# A nanobody against the helix and strand of a Eubacteriales adaptor protein

The target was an adaptor protein from Eubacteriales: MTIQPIGSASVALYITPADLKEHGLTPAGLTLERALAITQTAFHEAGITLEGSIEIEAYPDACGVLVFAHVRAPERAWFSFDELEPVVAAARDLPPPRPDAALLWWEDRWWLSLGAGEEQAIARLSEFGRCETARPHLEARLAEHGRPVWDQDALTALLSYFPV

The starting binder was a nanobody (VHH) of 122 residues: QVQLVESGGGLVQPGGSLRLSCAASGRAASIFSKMEAAWFRQAPGQGLEAVATISPSGGSTYYADSVKGRFTISRDNSKNTLYLQMNSLRAEDTAVYYCAALYRGDPITLYWGQGTLVTVSS

In silico complex, binder last:
């Protein structure tokens, strides 16, 4: 089969009838387990880490199957802190306009999230707290067990209580 | 954007019970009732094991022999949620549990969640 990386978290695969036969795949034999196994192999060969949720789309045609596979990286970057003071310090360090952020409390730690596209803020936050974005299953655990403090605009809210 | 999110994992003693939930959102929610769904698990250092599957309507289920009689898969299509009721838990049930769903439409679409950890320990 042909495997093409199309981004840092995505691959395209073209699966021929010969490839289907080689892997023992038939239309009746395709299962969730087999589909995931093929995807894991493709990501491994493309050098993409398989962390987070996976979405796979398959488009059969006359000559084979075109498959797009995405690891859905969290849309949020996450940081954890032992104390609140470093979060306030980070908020003061960031120039306005400050990115939209959320703040939670869980397991005796402060947890801050912001959009994963906020590259400058993420780089600066790495000097103040621990980057946890790549930690497996983090978002699910925080959604289940975390106690939200602010769901949005947390950096601005912090500075209203701790002015620059 | 994450389409399936597992929850309900945690630490439990042998013989105890847990209920796992898997909430669908986005596209997965809009087609949830049309998808075959399943729970898989992966113990430390082990391969992926299919635990239970359920048809789109909920009318047909399958269980691995290792969990038969102790685990019950179910779904609520009005809430776009898949469940796994786990009773009489044993140490060997310790694993990360994953929710998965397959849509056999156009395109064929597979969703796989990030997992929830279940630890069974005294």
């Amino acid at each position: 089969m042909t495997i093409q990386p199309i981004g840092s978290a995505s691959v395209a695969l073209y699966i021929t009838p010969a490839d289907l036969k080689e892997h023992g795949l038939t239309p009746a034999g395709l299962t969730l387990e087999r589909a995931l196994a093929i995807t894991q192999t493709a990501f491994h060969e493309a050098g993409i880490t398989l962390e987070g949720s996976i979405e796979i789309e398959a488009y059969p045609d006359a000559c084979g199957v075109l498959v797009f596979a995405h690891v859905r990286a969290p849309e949020r970057a996450w940081f954890s802190f032992d104390e609140l003071e470093p979060v306030v310090a980070a908020a003061r360090d960031l120039p306005p306009p400050r990115p939209d952020a959320a703040l939670l409390w869980w397991e005796d730690r402060w947890w801050l999230s912001l959009g994963a596209g906020e590259e400058q803020a993420i780089a600066r936050l790495s000097e103040f707290g621990r980057c946890e974005t790549a930690r497996p299953h983090l978002e699910a655990r925080l959604a289940e067990h975390g106690r939200p403090v602010w769901d949005q605009d947390a950096l601005t809210a912090l500075l209203s209580y701790f002015p620059v | 954007q994450v389409q399936l999110v597992e929850s309900g994992g945690g630490l439990v003693q042998p013989g105890g019970s847990l209920r796992l939930s898997c909430a669908a959102s986005g596209r997965a929610a809009s087609i949830f009732s049309k998808m075959e769904a399943a729970w898989f698990r992966q113990a430390p250092g082990q391969g992926l094991e299919a635990v239970a599957t359920i048809s789109p309507s909920g009318g047909s289920t399958y269980y691995a022999d290792s969990v038969k009689g102790r685990f019950t898969i179910s779904r609520d299509n009005s809430k776009n949620t898949l469940y796994l009721q786990m009773n009489s838990l044993r140490a060997e049930d310790t694993a990360v549990y994953y929710c998965a769903a397959l849509y056999r439409g156009d395109p064929i679409t597979l969703y796989w969640g990030q997992g929830t950890l279940v630890t069974v320990s005294s």

The site comprised a helix bearing L32, A35 and L36, the loop preceding it, and a strand bearing the acidic E55 and E57. The binder's third hypervariable loop, CDR3, and the framework just beyond it ran along this strand, joined to it by backbone hydrogen bonds. Residues are numbered sequentially along each chain, not by an antibody scheme. All structures and binding effects came from computation, not experiment.

## 1. Position 108

The first variant changed I to H at position 108 in CDR3, where the backbone hydrogen-bonded to that of target A58. The substitution was predicted to impair binding severely. No reliable pose emerged; a polar ring may have been hard to accommodate beside the paired backbones.

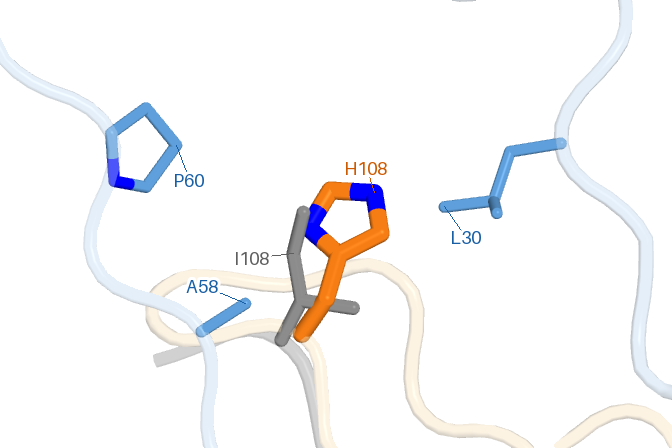
I to H at position 108 on the earlier pose, with the old side chain gray, the new one orange, and target L30, A58 and P60 blue. In every panel, a dashed line is a polar contact in that particular model; the description keeps to bonds found in a majority of the models.

## 2. Position 100

A to M at position 100 lengthened a CDR3 side chain that rested against target L32. The result was a predicted loss. Methionine lay against target L36 instead, as did binder L48, suggesting that the space beside L32 suited a small residue.

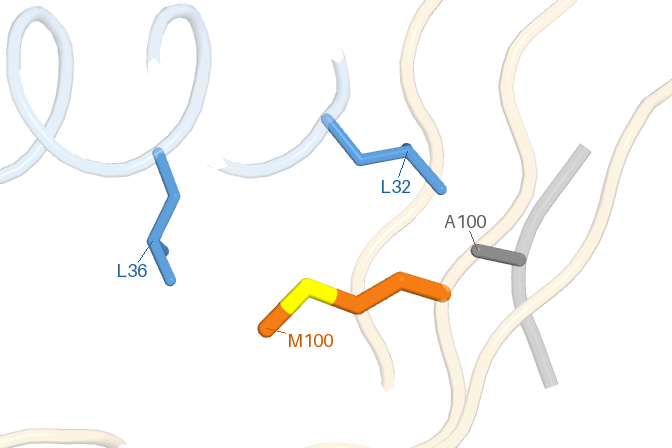
A to M at position 100, with target L32 and L36.

## 3. Positions 107 and 108

P to W at position 107 accompanied I to L at position 108. The proline had touched target E57 and Y59, next to the isoleucine's backbone bond with A58. The pair was computed to be highly unfavorable. The binder could not be placed with confidence, and neither substitution could be singled out.

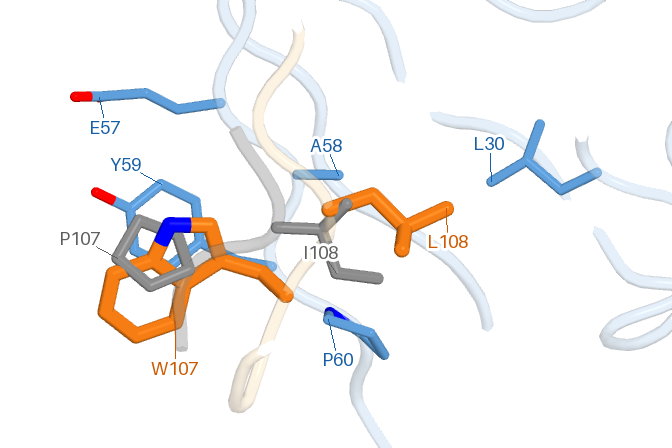
P to W at position 107 and I to L at position 108 on the earlier pose, with target L30 and E57 through P60.

## 4. Positions 107 and 111

This variant combined P to R at position 107 with Y to M at position 111, replacing the residues that covered target E57, Y59 and E55. It was expected to reduce affinity. Its pose was too uncertain to explain why, or to show whether arginine reached the nearby glutamate.

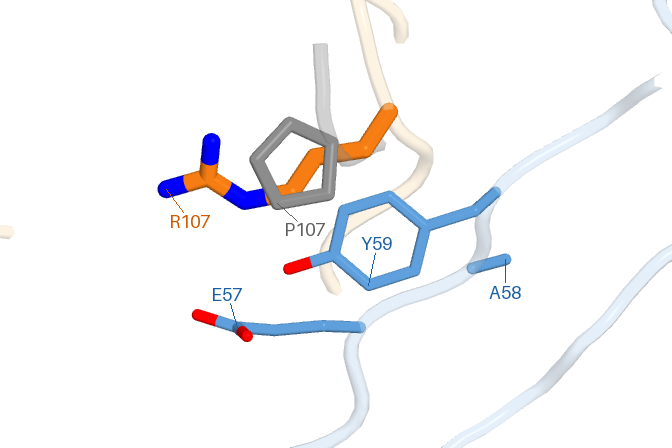
P to R at position 107, with target E57, A58 and Y59.

## 5. Positions 109 and 110

T to R at position 109 came with L to F at position 110, both in CDR3. The threonine had only grazed target E55, I56 and E57. The leucine had nestled among target L32, A35, L36 and I56, sharing a backbone hydrogen bond with I56.

Together the substitutions were predicted to improve binding, and the variant became the best design so far. R109 formed a salt bridge with target E57, while F110 kept the leucine's partners. Charge pairing and fuller occupation of the hydrophobic space between helix and strand could both have contributed, although this variant did not separate them.

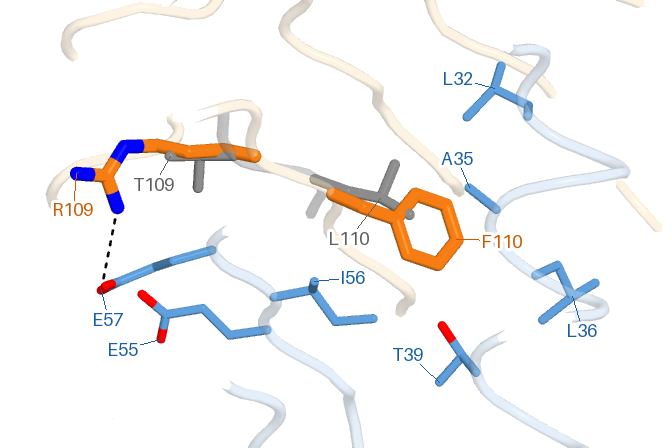
T to R at position 109 and L to F at position 110, with target L32, A35, L36, T39 and E55 through E57.

## 6. Positions 38 and 110

A to F at position 38 enlarged a CDR1 residue at the fringe of target L32, and F to R at position 110 replaced the ring between helix and strand. A large predicted loss followed, with no dependable pose. Burying a charge among hydrophobic residues was a plausible cause, as was crowding at position 38.

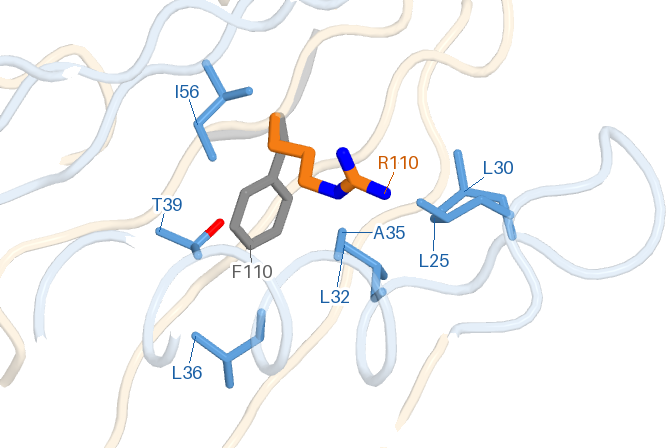
F to R at position 110 on the earlier pose, with target residues including L32, A35, L36 and I56.

## 7. Positions 104 and 111

R to L at position 104 was paired with Y to G at position 111. In CDR3, the arginine had hydrogen-bonded to the backbone of target L30, and the tyrosine had leaned on E55. The combination was computed to be unfavorable. Leucine touched target L30 without the hydrogen bond, and glycine left E55 behind; either change might have been responsible.

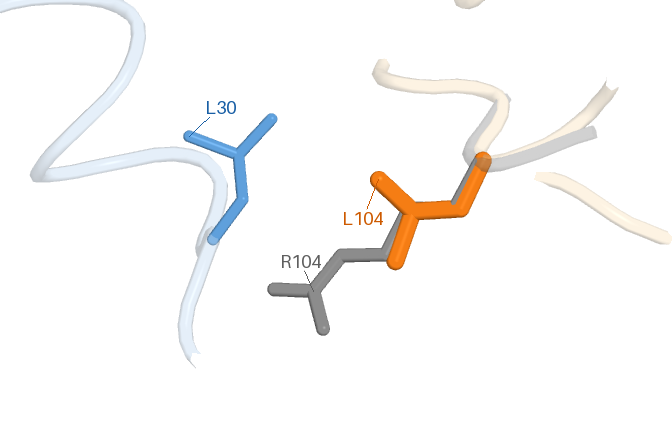
R to L at position 104 beside target L30, with the old binder laid onto the new pose.

## 8. Positions 102 and 108

The next CDR3 substitutions were L to W at position 102 and I to V at position 108. The leucine had contacted target L30, T31 and L32, while the isoleucine touched L30 and paired with the A58 backbone. Affinity was expected to fall sharply. No convincing pose was found, so crowding by tryptophan and weaker packing by valine remained conjectures.

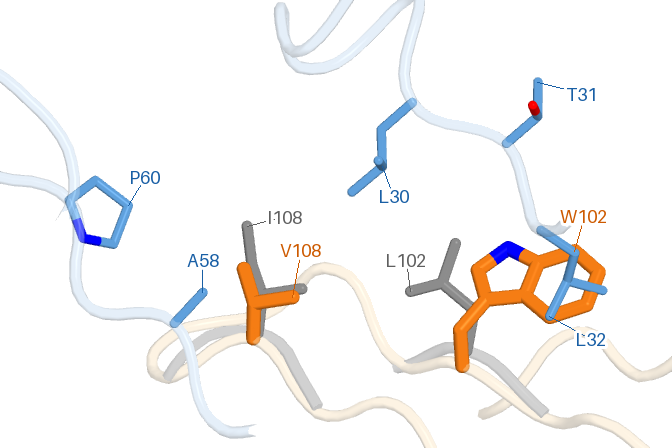
L to W at position 102 and I to V at position 108 on the earlier pose, with target L30, T31, L32, A58 and P60.

## 9. Position 101

A to G at position 101 trimmed a CDR3 residue that scarcely reached target L32. Predicted binding was essentially unchanged, and the substitution was not kept. Glycine stayed equally peripheral, although binder F40 and L102 lost touch with target L36 and L30, respectively.

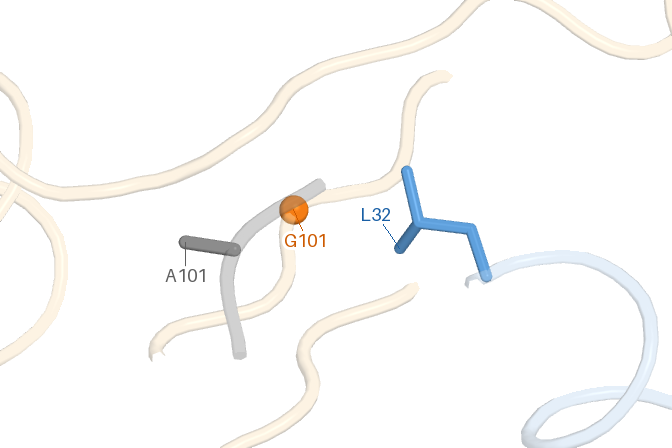
A to G at position 101, with target L32.

## 10. Position 102

L to D at position 102 put a short, acidic side chain where leucine had met target L30, T31 and L32. This was expected to enhance affinity, and the variant became the best design so far, retaining R109 and F110.

Aspartate kept only the contact with target L32, and the pose shifted. Binder F110 now reached target L30 and T31, and binder A100 met L32, while framework residues F40 and L48 withdrew from target L36. Since the aspartate formed no salt bridge with the target, the benefit may have been indirect, arising from the way the phenylalanine settled against the loop.

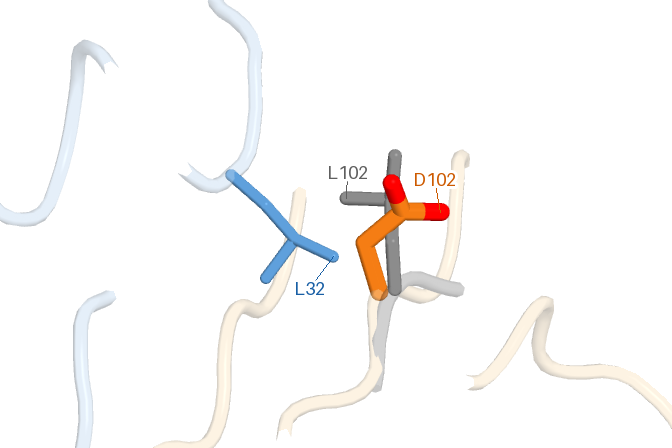
L to D at position 102 beside target L32, with the old binder laid onto the new pose.

## 11. Position 101

A to S at position 101 added a hydroxyl to the residue bordering target L32. The computed effect was neutral, and alanine was retained. Like glycine, serine hardly engaged the target, which probably explained the tolerance.

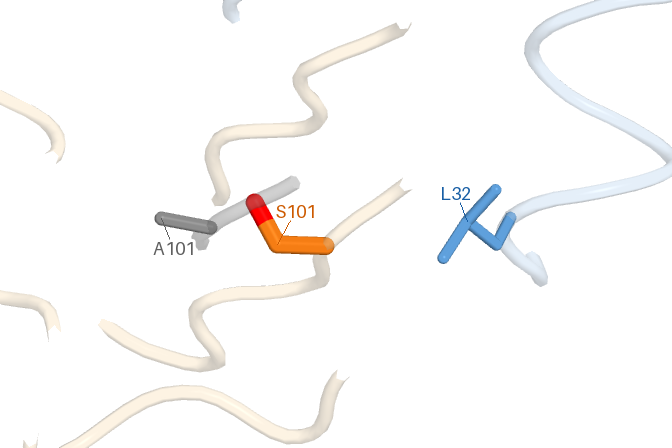
A to S at position 101, with target L32.

## 12. Positions 104 and 110

R to S at position 104 was combined with F to L at position 110. By now the arginine hydrogen-bonded to the backbone of target A28 and L30, and the phenylalanine contacted L30, T31, L32, A35 and I56. The variant was predicted to impair binding greatly. Serine made no lasting contact, and leucine reached only target L32 and I56. Both changes loosened the hold on the target loop, a likely source of the loss.

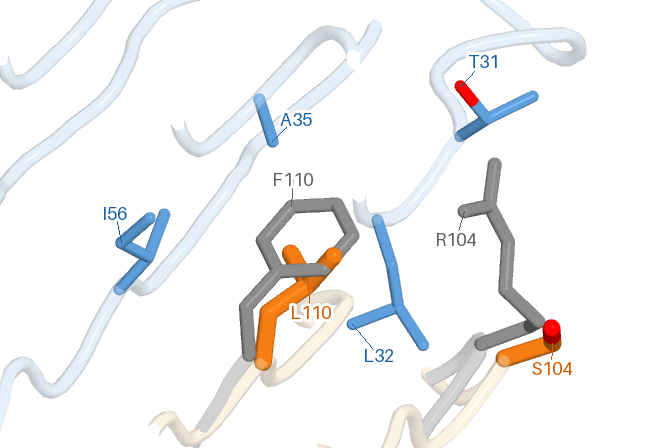
R to S at position 104 and F to L at position 110 near target T31, L32, A35 and I56, with the old binder laid onto the new pose.

## 13. Positions 100 and 104

A to L at position 100 enlarged a neighbor of target L32, while R to N at position 104 shortened the residue bonded to target A28 and L30. The predicted loss was large. Leucine still touched L32, but binder F40 and W112 no longer did, and asparagine found no stable partner. Crowding at the helix and insufficient reach toward the loop were both possible causes.

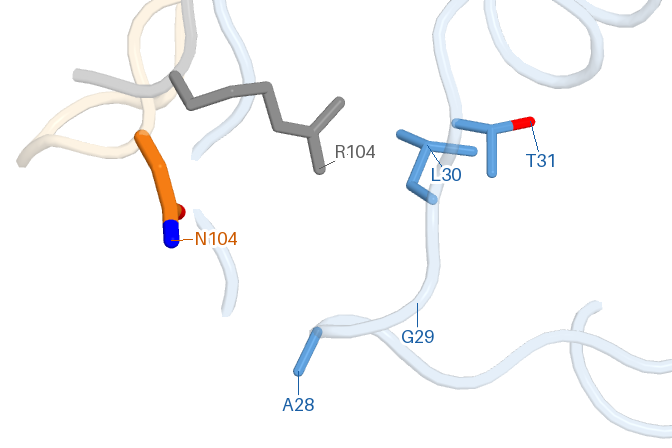
R to N at position 104, with target A28 through T31.

## 14. Positions 102 and 110

D to I at position 102, beside target L32, accompanied F to L at position 110, where the ring spanned loop, helix and strand. This was computed to be strongly unfavorable. Isoleucine preserved the L32 contact, but leucine gave up target L30, T31 and A35. That lost packing offered an explanation, though removing the aspartate may also have mattered.

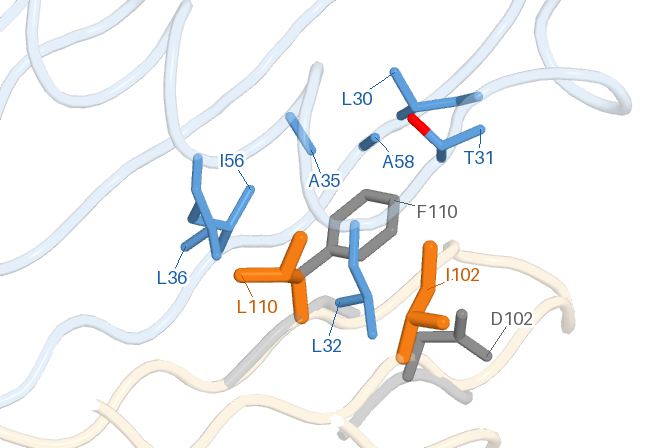
D to I at position 102 and F to L at position 110, with target residues including L30, T31, L32, A35 and I56.

## 15. Position 34

K to R at position 34 exchanged a CDR1 residue that had no persistent contact with the target. Expected affinity stayed about the same, and the substitution was not carried forward. Arginine likewise found no partner, consistent with a position outside the interface.

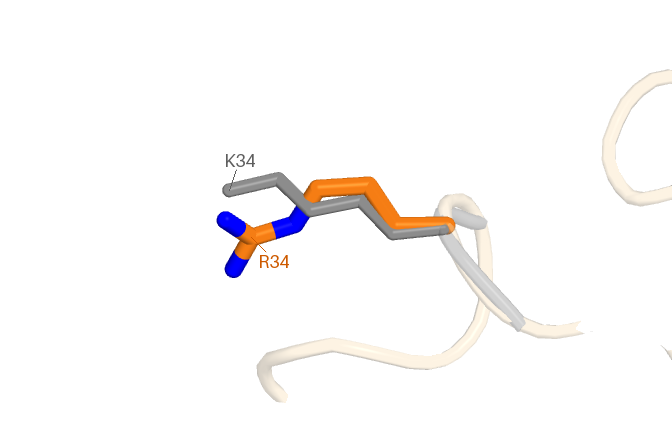
K to R at position 34, with the old binder laid onto the new pose and no target residue near enough to draw.

## 16. Position 109

R to S at position 109 replaced the side chain that now formed salt bridges with target E55 and E57. The substitution was expected to reduce affinity substantially. Serine held no consistent contact, and the binder adopted a different pose, suggesting that charge pairing had helped align CDR3 on the strand.

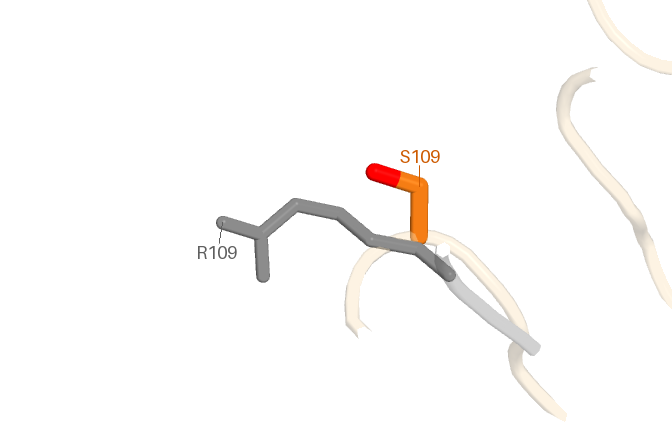
R to S at position 109, with the old binder laid onto the new pose and no target residue near enough to draw.

## 17. Position 110

F to V at position 110 altered only the residue lodged among target L30, T31, L32, A35 and I56. It brought a large predicted loss. Valine kept the backbone bond to target I56 but touched only L32 and I56, as leucine had in variants 12 and 14. Hydrophobicity alone appeared insufficient without the size to fill the space.

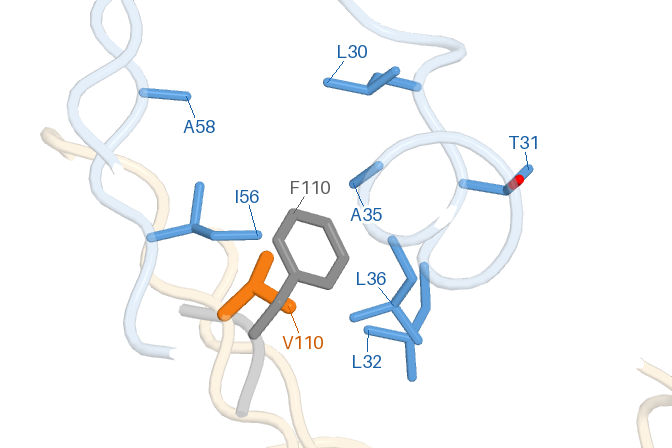
F to V at position 110, with target residues including L30, T31, L32, A35 and I56.

## 18. Position 109

R to F at position 109 exchanged the partner of target E55 and E57 for an uncharged ring. Binding was predicted to be severely impaired, and no pose could be assigned confidently. Taken with the serine variant, this implied that the position called for positive charge more than bulk.

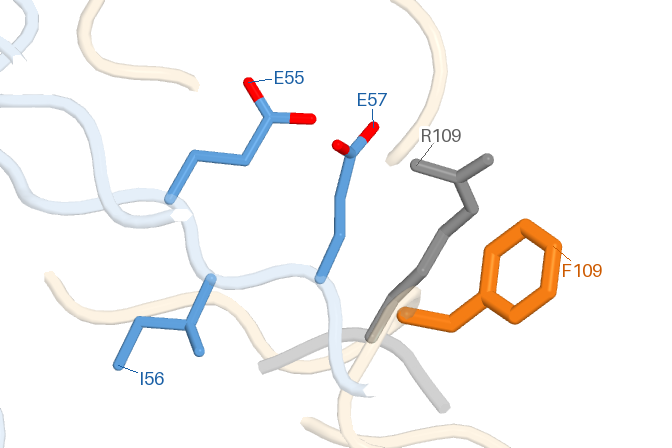
R to F at position 109 on the earlier pose, with target E55, I56 and E57.

## The resulting design and the target's preferences

The best design overall was variant 10: QVQLVESGGGLVQPGGSLRLSCAASGRAASIFSKMEAAWFRQAPGQGLEAVATISPSGGSTYYADSVKGRFTISRDNSKNTLYLQMNSLRAEDTAVYYCAADYRGDPIRFYWGQGTLVTVSS

It carried L to D at position 102, T to R at position 109 and L to F at position 110. Its interface was modelled with confidence, and its predicted gain over the starting design was large.

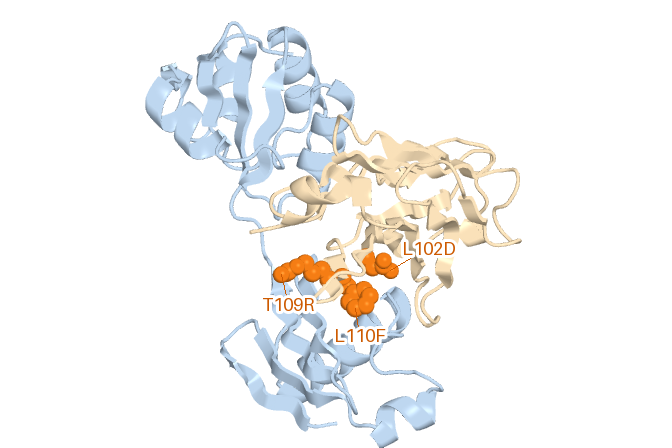
The final complex, with the target pale blue, the binder pale orange and the side chains that differ from the start as orange spheres.

The predictions favored a binder that paired its backbone at positions 108, 110 and 112 with target A58, I56 and I54. Along this stretch, they favored a large aromatic residue at position 110 to fill the hydrophobic space, and arginine at position 109 to meet target E55 and E57. Binder F40, A100 and W112 surrounded target L32, and aspartate was preferred to leucine at position 102, perhaps through its effect on the pose. Isoleucine was best retained at position 108. Binder R104, a long hydrogen-bond donor to the target loop, also appeared worth keeping, as did P107 and Y111, although these were changed only in combination.

The changes to avoid, by the same predictions, were a smaller or charged residue at position 110, loss of the positive charge at 109, histidine at 108 and added bulk at 100. Binder positions 34 and 101 tolerated the conservative substitutions tried, without predicted benefit.